Interviewer: What is the target?

Designer: A bacterial virulence factor domain-containing protein, or possibly one domain of it. The binder is a nanobody.

Interviewer: These are the starting sequences, each numbered sequentially rather than by an antibody scheme.

Target: MPQLITIYWRDIPSQVIAKHGRKSAKVRLSARFQEAIDKAAMRAGRQGSDEYLEDWRRAYEDCGPDLEEKANTRAQALETQFSDDELKRYVKAKGLTPEANPNNTLIKSIQKK

Nanobody: QVQLQESGGGLVQAGGSLRLSCAVSGSIFDIERYGWYRQAPGKQREFVASIYDNGGALYRDSVKGRFTISRDNAKNTVYLQMNSLKPEDTAVYYCNAREFSDDGDHPVGLYWGQGTQVTVSS

Predicted structure:
Amino acid sequence: MPQLITIYWRDIPSQVIAKHGRKSAKVRLSARFQEAIDKAAMRAGRQGSDEYLEDWRRAYEDCGPDLEEKANTRAQALETQFSDDELKRYVKAKGLTPEANPNNTLIKSIQKK
Amino acid sequence: QVQLQESGGGLVQAGGSLRLSCAVSGSIFDIERYGWYRQAPGKQREFVASIYDNGGALYRDSVKGRFTISRDNAKNTVYLQMNSLKPEDTAVYYCNAREFSDDGDHPVGLYWGQGTQVTVSS
């Protein structure tokens, strides 16, 4: 079964791999993602440590058979989702999904309950 | 597999300069980013600089303006030009490469050189 794999450091993506058996199609995200990961790791105090390695993760989902199309489509979606400003917010949050809008107060109130 | 070998370290007086080299060999096609790290005795290894496929670079604040990372793809070599050296720059300097991975227990591969000593005397 073909799988679409996204590689993240914490919540910042770095590449997309579409894979089926021995076949794969890899798409690297633009260098701004690699830079953001390094900045976030620096803020988190995790560069060069075992904890830095542990923060790398894979996300899997089933995909259709056109591996190159699926990888490229997902990569383009990620390039669009993560504007330069959005990546800065992730960096400030040490690589974790940030509280991106003024409605964060509502979310925090719900979690307290 | 990727092998990294640093060279160019040594003893230098404060205010002096050194140029570190990192010779890269092996299966380098999937390497997306090279970096320099350093570790002083009793301290954690810390980031110094990185260089990306687009030619961009990132520096720790304490070395910005004094250090320059660069690469020569024809020679498969990464450089760190260190100017205006200070005693606090004394450390073992490590070259590092980050490889994208498609399987295994580690989503990315990290390769390290053996390090080269830089000692800055006052």
């Amino acid at each position: 079964m073909p799988q679409l794999i996204t590689i993240y450091w914490r919540d910042i993506p770095s590449q997309v791999i579409a894979k089926h058996g021995r076949k794969s199609a890899k798409v690297r995200l633009s260098a701004r993602f690699q830079e953001a990961i390094d900045k976030a790791a620096m803020r988190a105090g995790r560069q060069g440590s075992d904890e830095y390695l542990e923060d790398w993760r894979r996300a899997y989902e089933d995909c259709g058979p056109d591996l190159e199309e699926k990888a490229n489509t997902r990569a383009q979606a990620l390039e669009t989702q993560f504007s330069d400003d959005e990546l800065k917010r992730y960096v400030k949050a040490k690589g974790l999904t940030p509280e991106a809008n003024p409605n964060n107060t509502l979310i925090k109130s719900i979690q307290k309950k | 597999q990727v092998q990294l070998q640093e060279s160019g370290g040594g003893l230098v007086q404060a205010g002096g300069s050194l140029r570190l080299s990192c010779a890269v060999s092996g299966s380098i096609f999937d390497i997306e980013r090279y970096g320099w790290y350093r570790q002083a005795p009793g301290k954690q290894r810390e980031f110094v600089a990185s260089i990306y496929d687009n030619g961009g670079a990132l520096y720790r604040d304490s070395v910005k303006g004094r250090f320059t990372i660069s690469r020569d793809n024809a020679k498969n070599t990464v450089y760190l030009q260190m100017n205006s050296l200070k005693p606090e720059d004394t450390a073992v300097y490590y070259c590092n490469a980050r490889e994208f991975s498609d399987d295994g227990d580690h989503p990315v591969g990290l390769y390290w050189g053996q390090g080269t000593q830089v000692t800055v005397s006052s």

Where is the site?

Designer: It spans the target's helices, around A31 to M42 and S49 to E54, and strand residues including Q15, R28, W56 and R58. All structures and outcomes here are computer predictions, not measurements.

Interviewer: The first candidate changes the nanobody with S50R in CDR2, plus F100L and D103N in CDR3. What do the original residues touch?

Designer: F100 rests against the target's S14, Q15 and R28, while S50 grazes D38 and D103 grazes K19 and R58. Predicted affinity decreases sharply. No reliable pose emerges, so contacts cannot identify the cause, and the starting design remains the current lead.

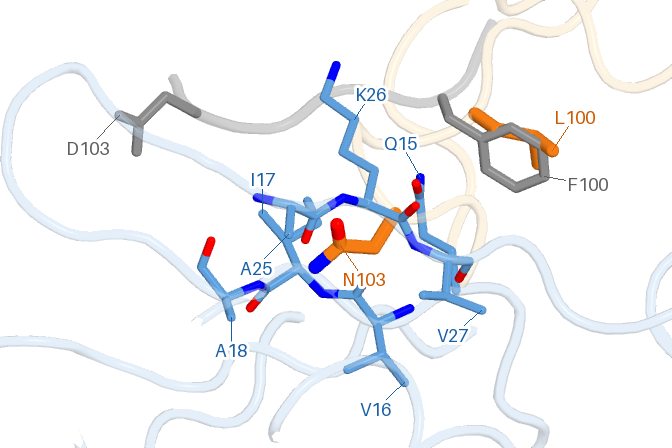
F100L and D103N overlaid on the earlier pose near target Q15, I17 and K26, with old side chains gray, new ones orange and target residues blue. Only one of the repeated predictions is pictured each time, with dashes for its possible hydrogen bonds; the text counts only contacts that most of the models share.

Interviewer: What about S101L with D103E, in CDR3?

Designer: S101 only brushes the target's Q15, I17 and R58, and D103 is similarly peripheral. Computed binding goes up, and both changes carry forward. L101 makes a backbone hydrogen bond to R58, E103 still hardly touches it, and nanobody F100 gains contact with target I7. The loop may sit better against the strands, though neither change can be credited alone.

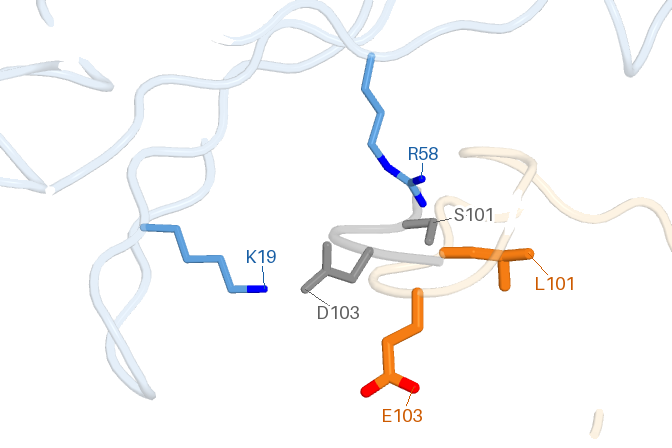
S101L and D103E with target K19 and R58.

Interviewer: And L110G, further along CDR3?

Designer: L110 lies against the target's Y52 and L53. Predicted affinity decreases relative to the current lead. Glycine holds no steady contact, and F100 and L101 rearrange their contacts too. That hydrophobic patch probably needs a side chain to cover it.

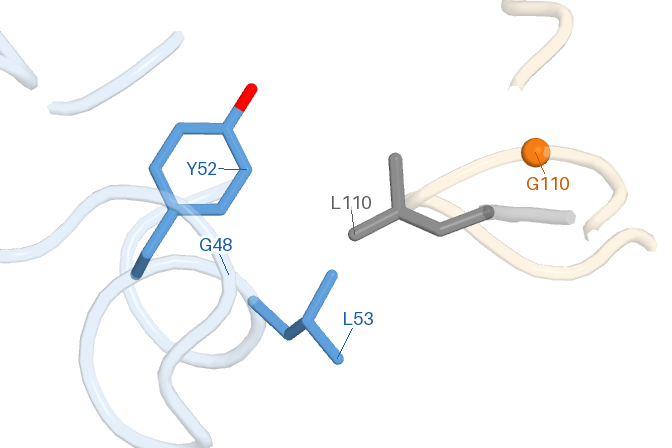
L110G with target G48, Y52 and L53.

Interviewer: How does F100H with P107D fare?

Designer: F100 contacts the target's I7, S14, Q15, R28 and W56, and P107 nestles among I7, W56, R57 and R58. Here computed binding goes down. H100 hydrogen-bonds to R28 but covers less surface, and D107 has no lasting contact. Polar replacements seem ill suited to the nonpolar surface around I7 and W56.

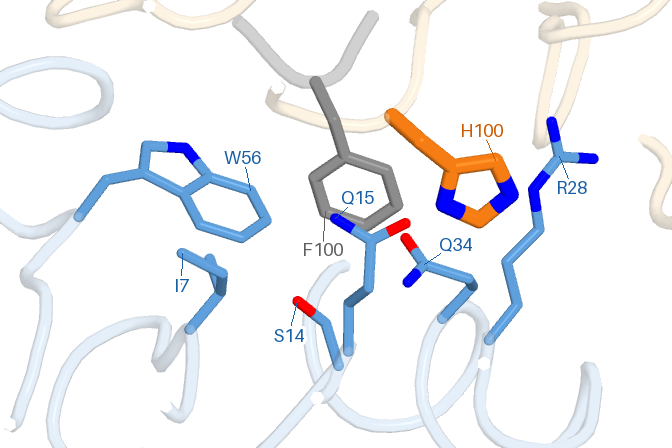
F100H with target I7, Q15, R28 and W56.

Interviewer: Suppose we combine D53N and L58W in CDR2 with V108I in CDR3.

Designer: D53 forms a salt bridge with target R28, L58 lies on D38, K39 and M42, and V108 touches W56. The result is a decrease in predicted affinity. N53 scarcely reaches R28, W58 finds no new partners, and I108 adds L53. The lost charge pair could be responsible, but so could tryptophan's bulk.

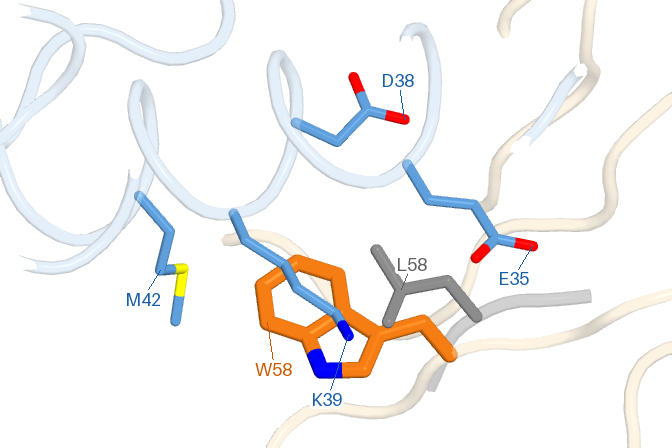
L58W with target D38, K39 and M42.

Interviewer: What happens in CDR1 with F29S, I31V and E32I?

Designer: F29 and I31 skim target R28, and E32 leans on it. Predicted affinity increases, making this the current lead. S29 gains a backbone hydrogen bond to R28, V31 remains marginal, and I32 settles on Q34. Nanobody R33 also gains contacts with the target's Q34 and Y52, although R98 loses its bonds to D38 and Y52. The three changes together may reseat the loop.

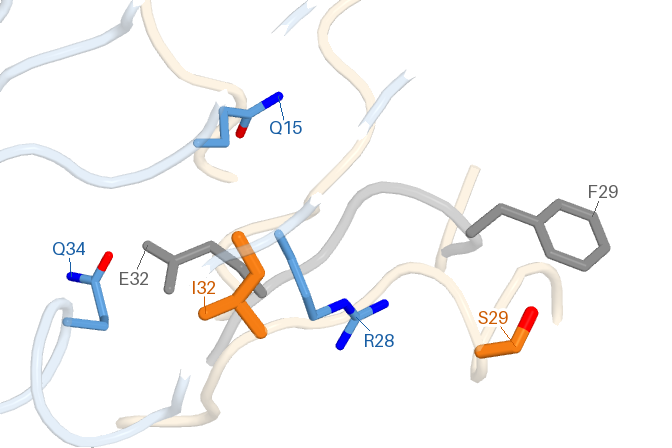
E32I and F29S with target Q15, R28 and Q34.

Interviewer: Then R33F, in the same loop?

Designer: R33 touches the target's Q34, forms a salt bridge with D38 and hydrogen-bonds to Y52. With phenylalanine, computed binding goes down. Only the Q34 contact survives, which suggests that arginine's charge and hydrogen bonding matter here.

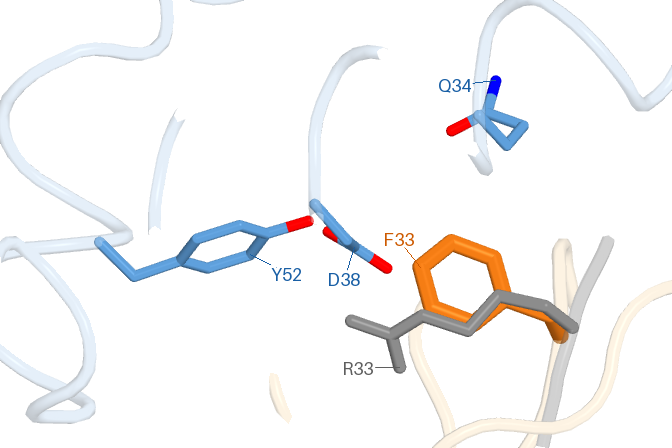
R33F with target Q34, D38 and Y52.

Interviewer: What about the nanobody's own Y52, in CDR2, with Y52L?

Designer: That tyrosine lies along the target's Q34, E35 and D38, hydrogen-bonding to D38. Predicted affinity decreases. The pose shifts, and leucine touches A31 and E35 instead. It lacks both ring and hydroxyl, which likely fit this polar helix face together.

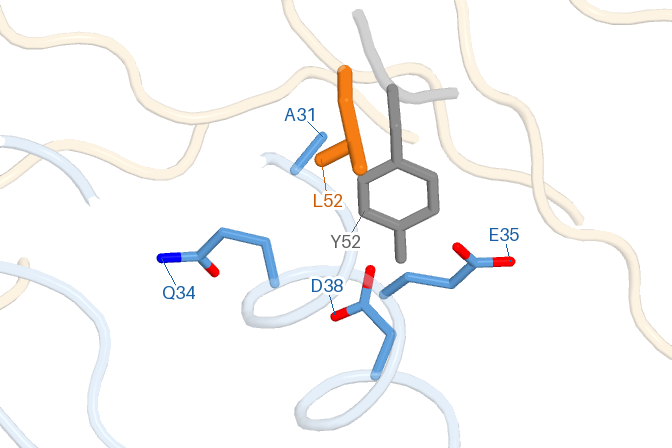
Nanobody Y52L with target A31, Q34, E35 and D38.

Interviewer: And H106R in CDR3?

Designer: H106 hydrogen-bonds to target R58 through its backbone. Computed binding is essentially unchanged, so the current lead stays. Arginine keeps that bond, as expected for a contact that needs no particular side chain.

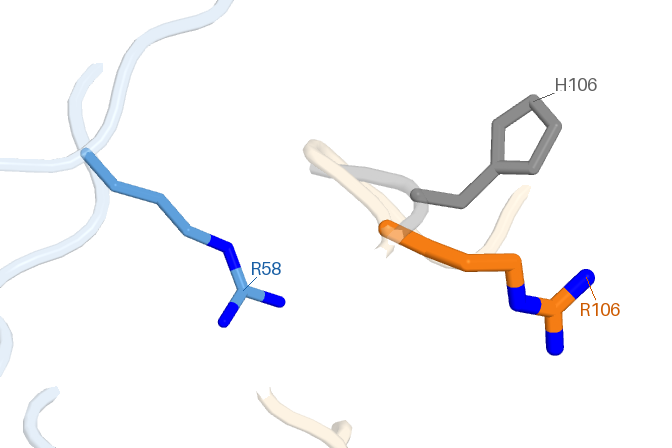
H106R with target R58.

Interviewer: What does N54D do in CDR2?

Designer: N54 touches target A31 and hydrogen-bonds to E35. Predicted affinity holds about level, and the change is not kept. Aspartate retains the A31 contact but trades the bond for a negative charge near E35. The contacts don't explain why that costs so little.

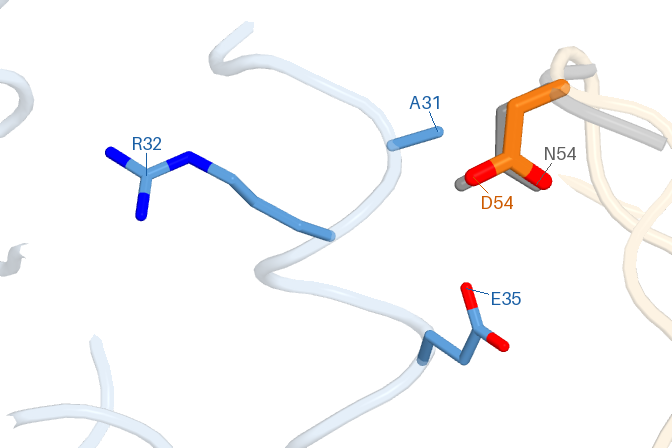
N54D with target A31, R32 and E35.

Interviewer: And V108I by itself?

Designer: V108 sits on target W56. Computed binding stays about the same, so valine remains. Isoleucine also reaches L53, without evident benefit. This hints that the earlier decrease came from D53N or L58W, though the lead was different then.

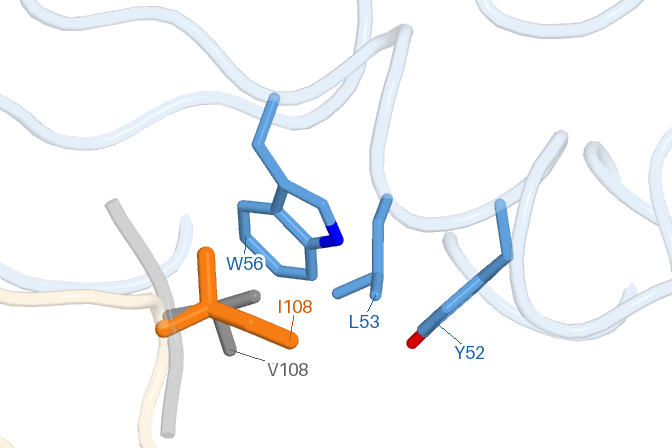
V108I with target Y52, L53 and W56.

Interviewer: How about Y52K, N54D and F100T together?

Designer: Nanobody Y52 and N54 hold the helix from A31 to D38, while F100 now lies against the target's Q15, K26, V27 and R28. Computed binding goes down steeply, and the model finds no dependable pose. Since N54D alone is tolerated, losing one or both aromatic rings is the likelier cause.

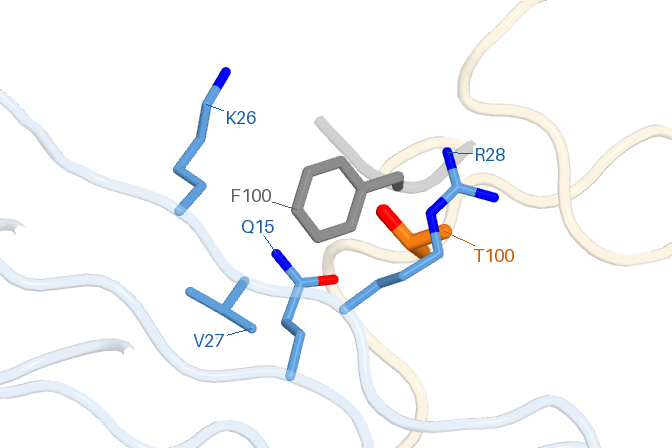
F100T overlaid on the earlier pose, with target Q15, K26, V27 and R28.

Interviewer: What if the change is N54W?

Designer: Again the asparagine starts against target A31, bonded to E35. There is a large decrease in predicted affinity. Tryptophan keeps both contacts and adds Q34, but nanobody S29 loses its bond to R28, and R33 loses the target's Q34 and Y52. As the small aspartate is tolerated, bulk here probably disturbs CDR1.

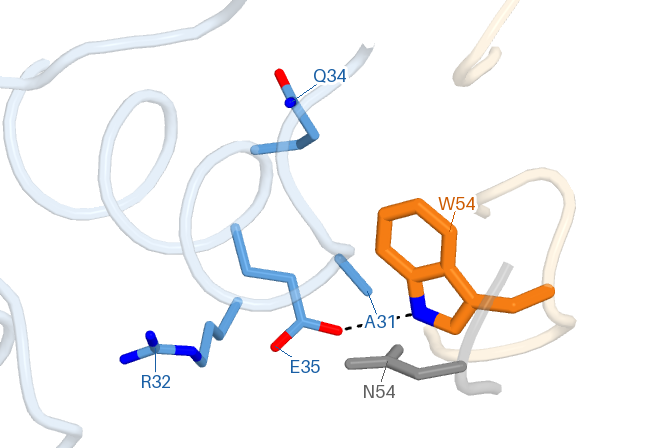
N54W with target A31, Q34 and E35.

Interviewer: Take Y52P and D53G with V108I.

Designer: Nanobody Y52 grips the target's Q34, E35 and D38, D53 pairs with R28, and V108 meets W56. Predicted affinity decreases greatly. The pose moves, and neither P52 nor G53 keeps a stable contact. I108 touches L53 and W56, as it does harmlessly alone, so the CDR2 pair is the likely cause, perhaps also by reshaping the backbone.

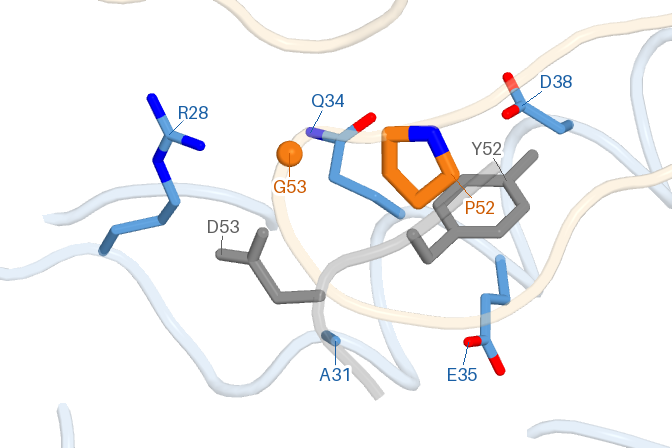
Y52P and D53G with target R28, Q34, E35 and D38.

Interviewer: What comes of S50D?

Designer: S50 has only a glancing contact with target D38. Computed binding hardly moves, and serine stays. The aspartate puts like charges close together and the pose shifts. Nanobody R33 loses contacts while R98 regains the target's D38 and Y52, which may compensate.

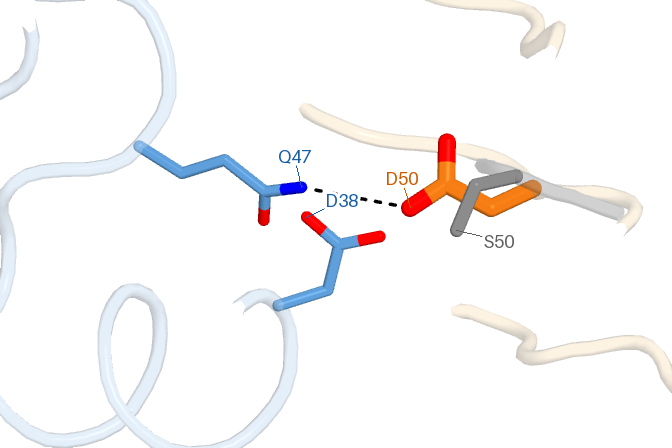
S50D with target D38 and Q47.

Interviewer: And D105E in CDR3?

Designer: D105 just grazes target R58. Predicted affinity is about the same, and the current lead stands. Glutamate makes no persistent contact, so this side chain probably faces mostly solvent.

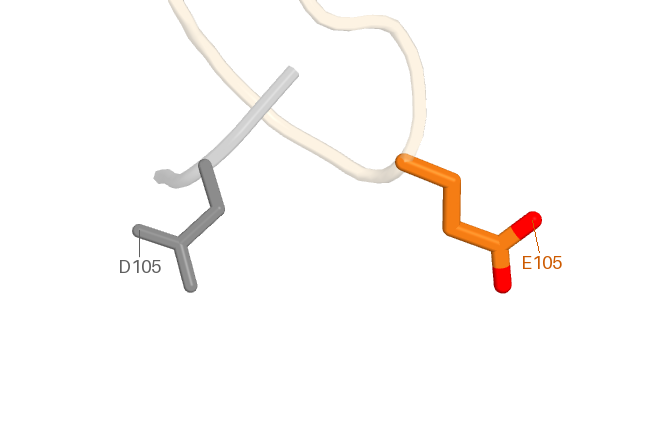
D105E, with the old binder overlaid on the new pose and no target residue close enough to draw.

Interviewer: What about R98L, at the base of CDR3?

Designer: R98 hydrogen-bonds to the target's S14, Q15 and Q34 and rests on W56. Computed binding goes up, and this candidate becomes the current lead. Leucine gives up those contacts and lies against target Y52. Nanobody D30 gains a backbone bond to R28 and H106 bonds to the backbone of L53, though R33 loses its bond to target Y52. Burying a charge is costly, so leucine may suit this aromatic neighborhood better despite the lost bonds.

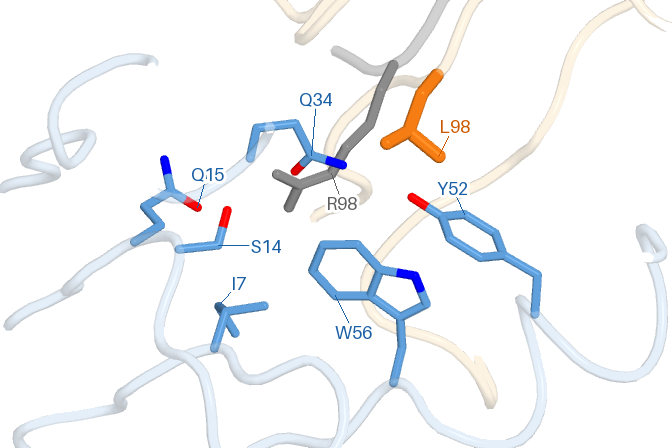
R98L with target Q15, Q34, Y52 and W56.

Interviewer: And D105E on that background?

Designer: D105 still sits at the fringe of target R58. Predicted affinity shows no real change, so aspartate stays. Glutamate merely brushes R58, again suggesting that the extra length offers little.

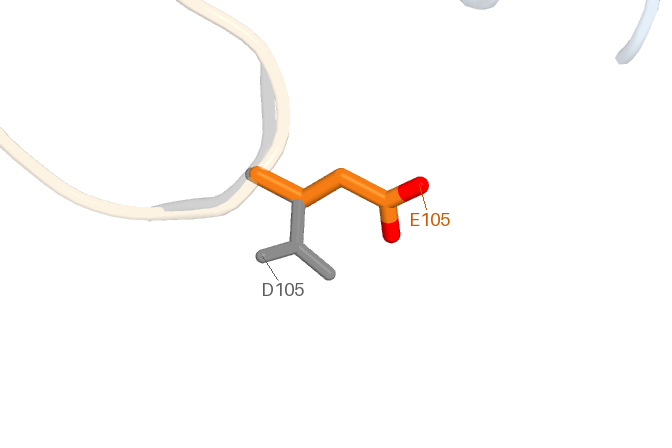
D105E, with no target residue close enough to draw.

Interviewer: Which design is best overall?

Designer: The one carrying F29S, I31V, E32I, R98L, S101L and D103E. Its predicted affinity is far above the start's, and its modelled interface is confident.

Final nanobody: QVQLQESGGGLVQAGGSLRLSCAVSGSISDVIRYGWYRQAPGKQREFVASIYDNGGALYRDSVKGRFTISRDNAKNTVYLQMNSLKPEDTAVYYCNALEFLDEGDHPVGLYWGQGTQVTVSS

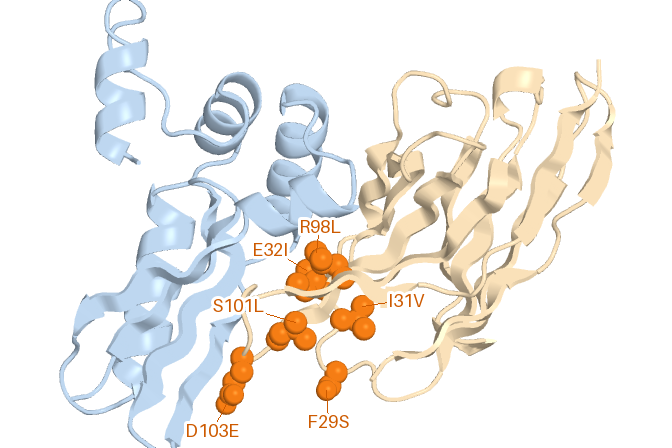
The whole final complex, with the target pale blue, the nanobody pale orange and side chains that differ from the start as orange spheres.

Interviewer: So what does this target want from a binder?

Designer: On the helix around the target's Q34, E35 and D38, the predictions favor arginine at nanobody position 33, tyrosine at 52 and a small residue at 54. On the target's Y52, L53, W56 and I7, they favor nonpolar side chains: leucines at 98 and 110, valine or isoleucine at 108, and probably proline at 107. Phenylalanine at 100 and aspartate at 53, both near target R28, look worth keeping, though they only ever change alongside other positions.

Backbone hydrogen bonds from CDR1 to target R28 and from CDR3 to R58 complete the modelled interface, with some side-chain freedom at nanobody positions 105 and 106. The predictions argue against bulk at 54, stripping the side chain from 110, and giving up the polar groups that 33 and 52 offer to target D38.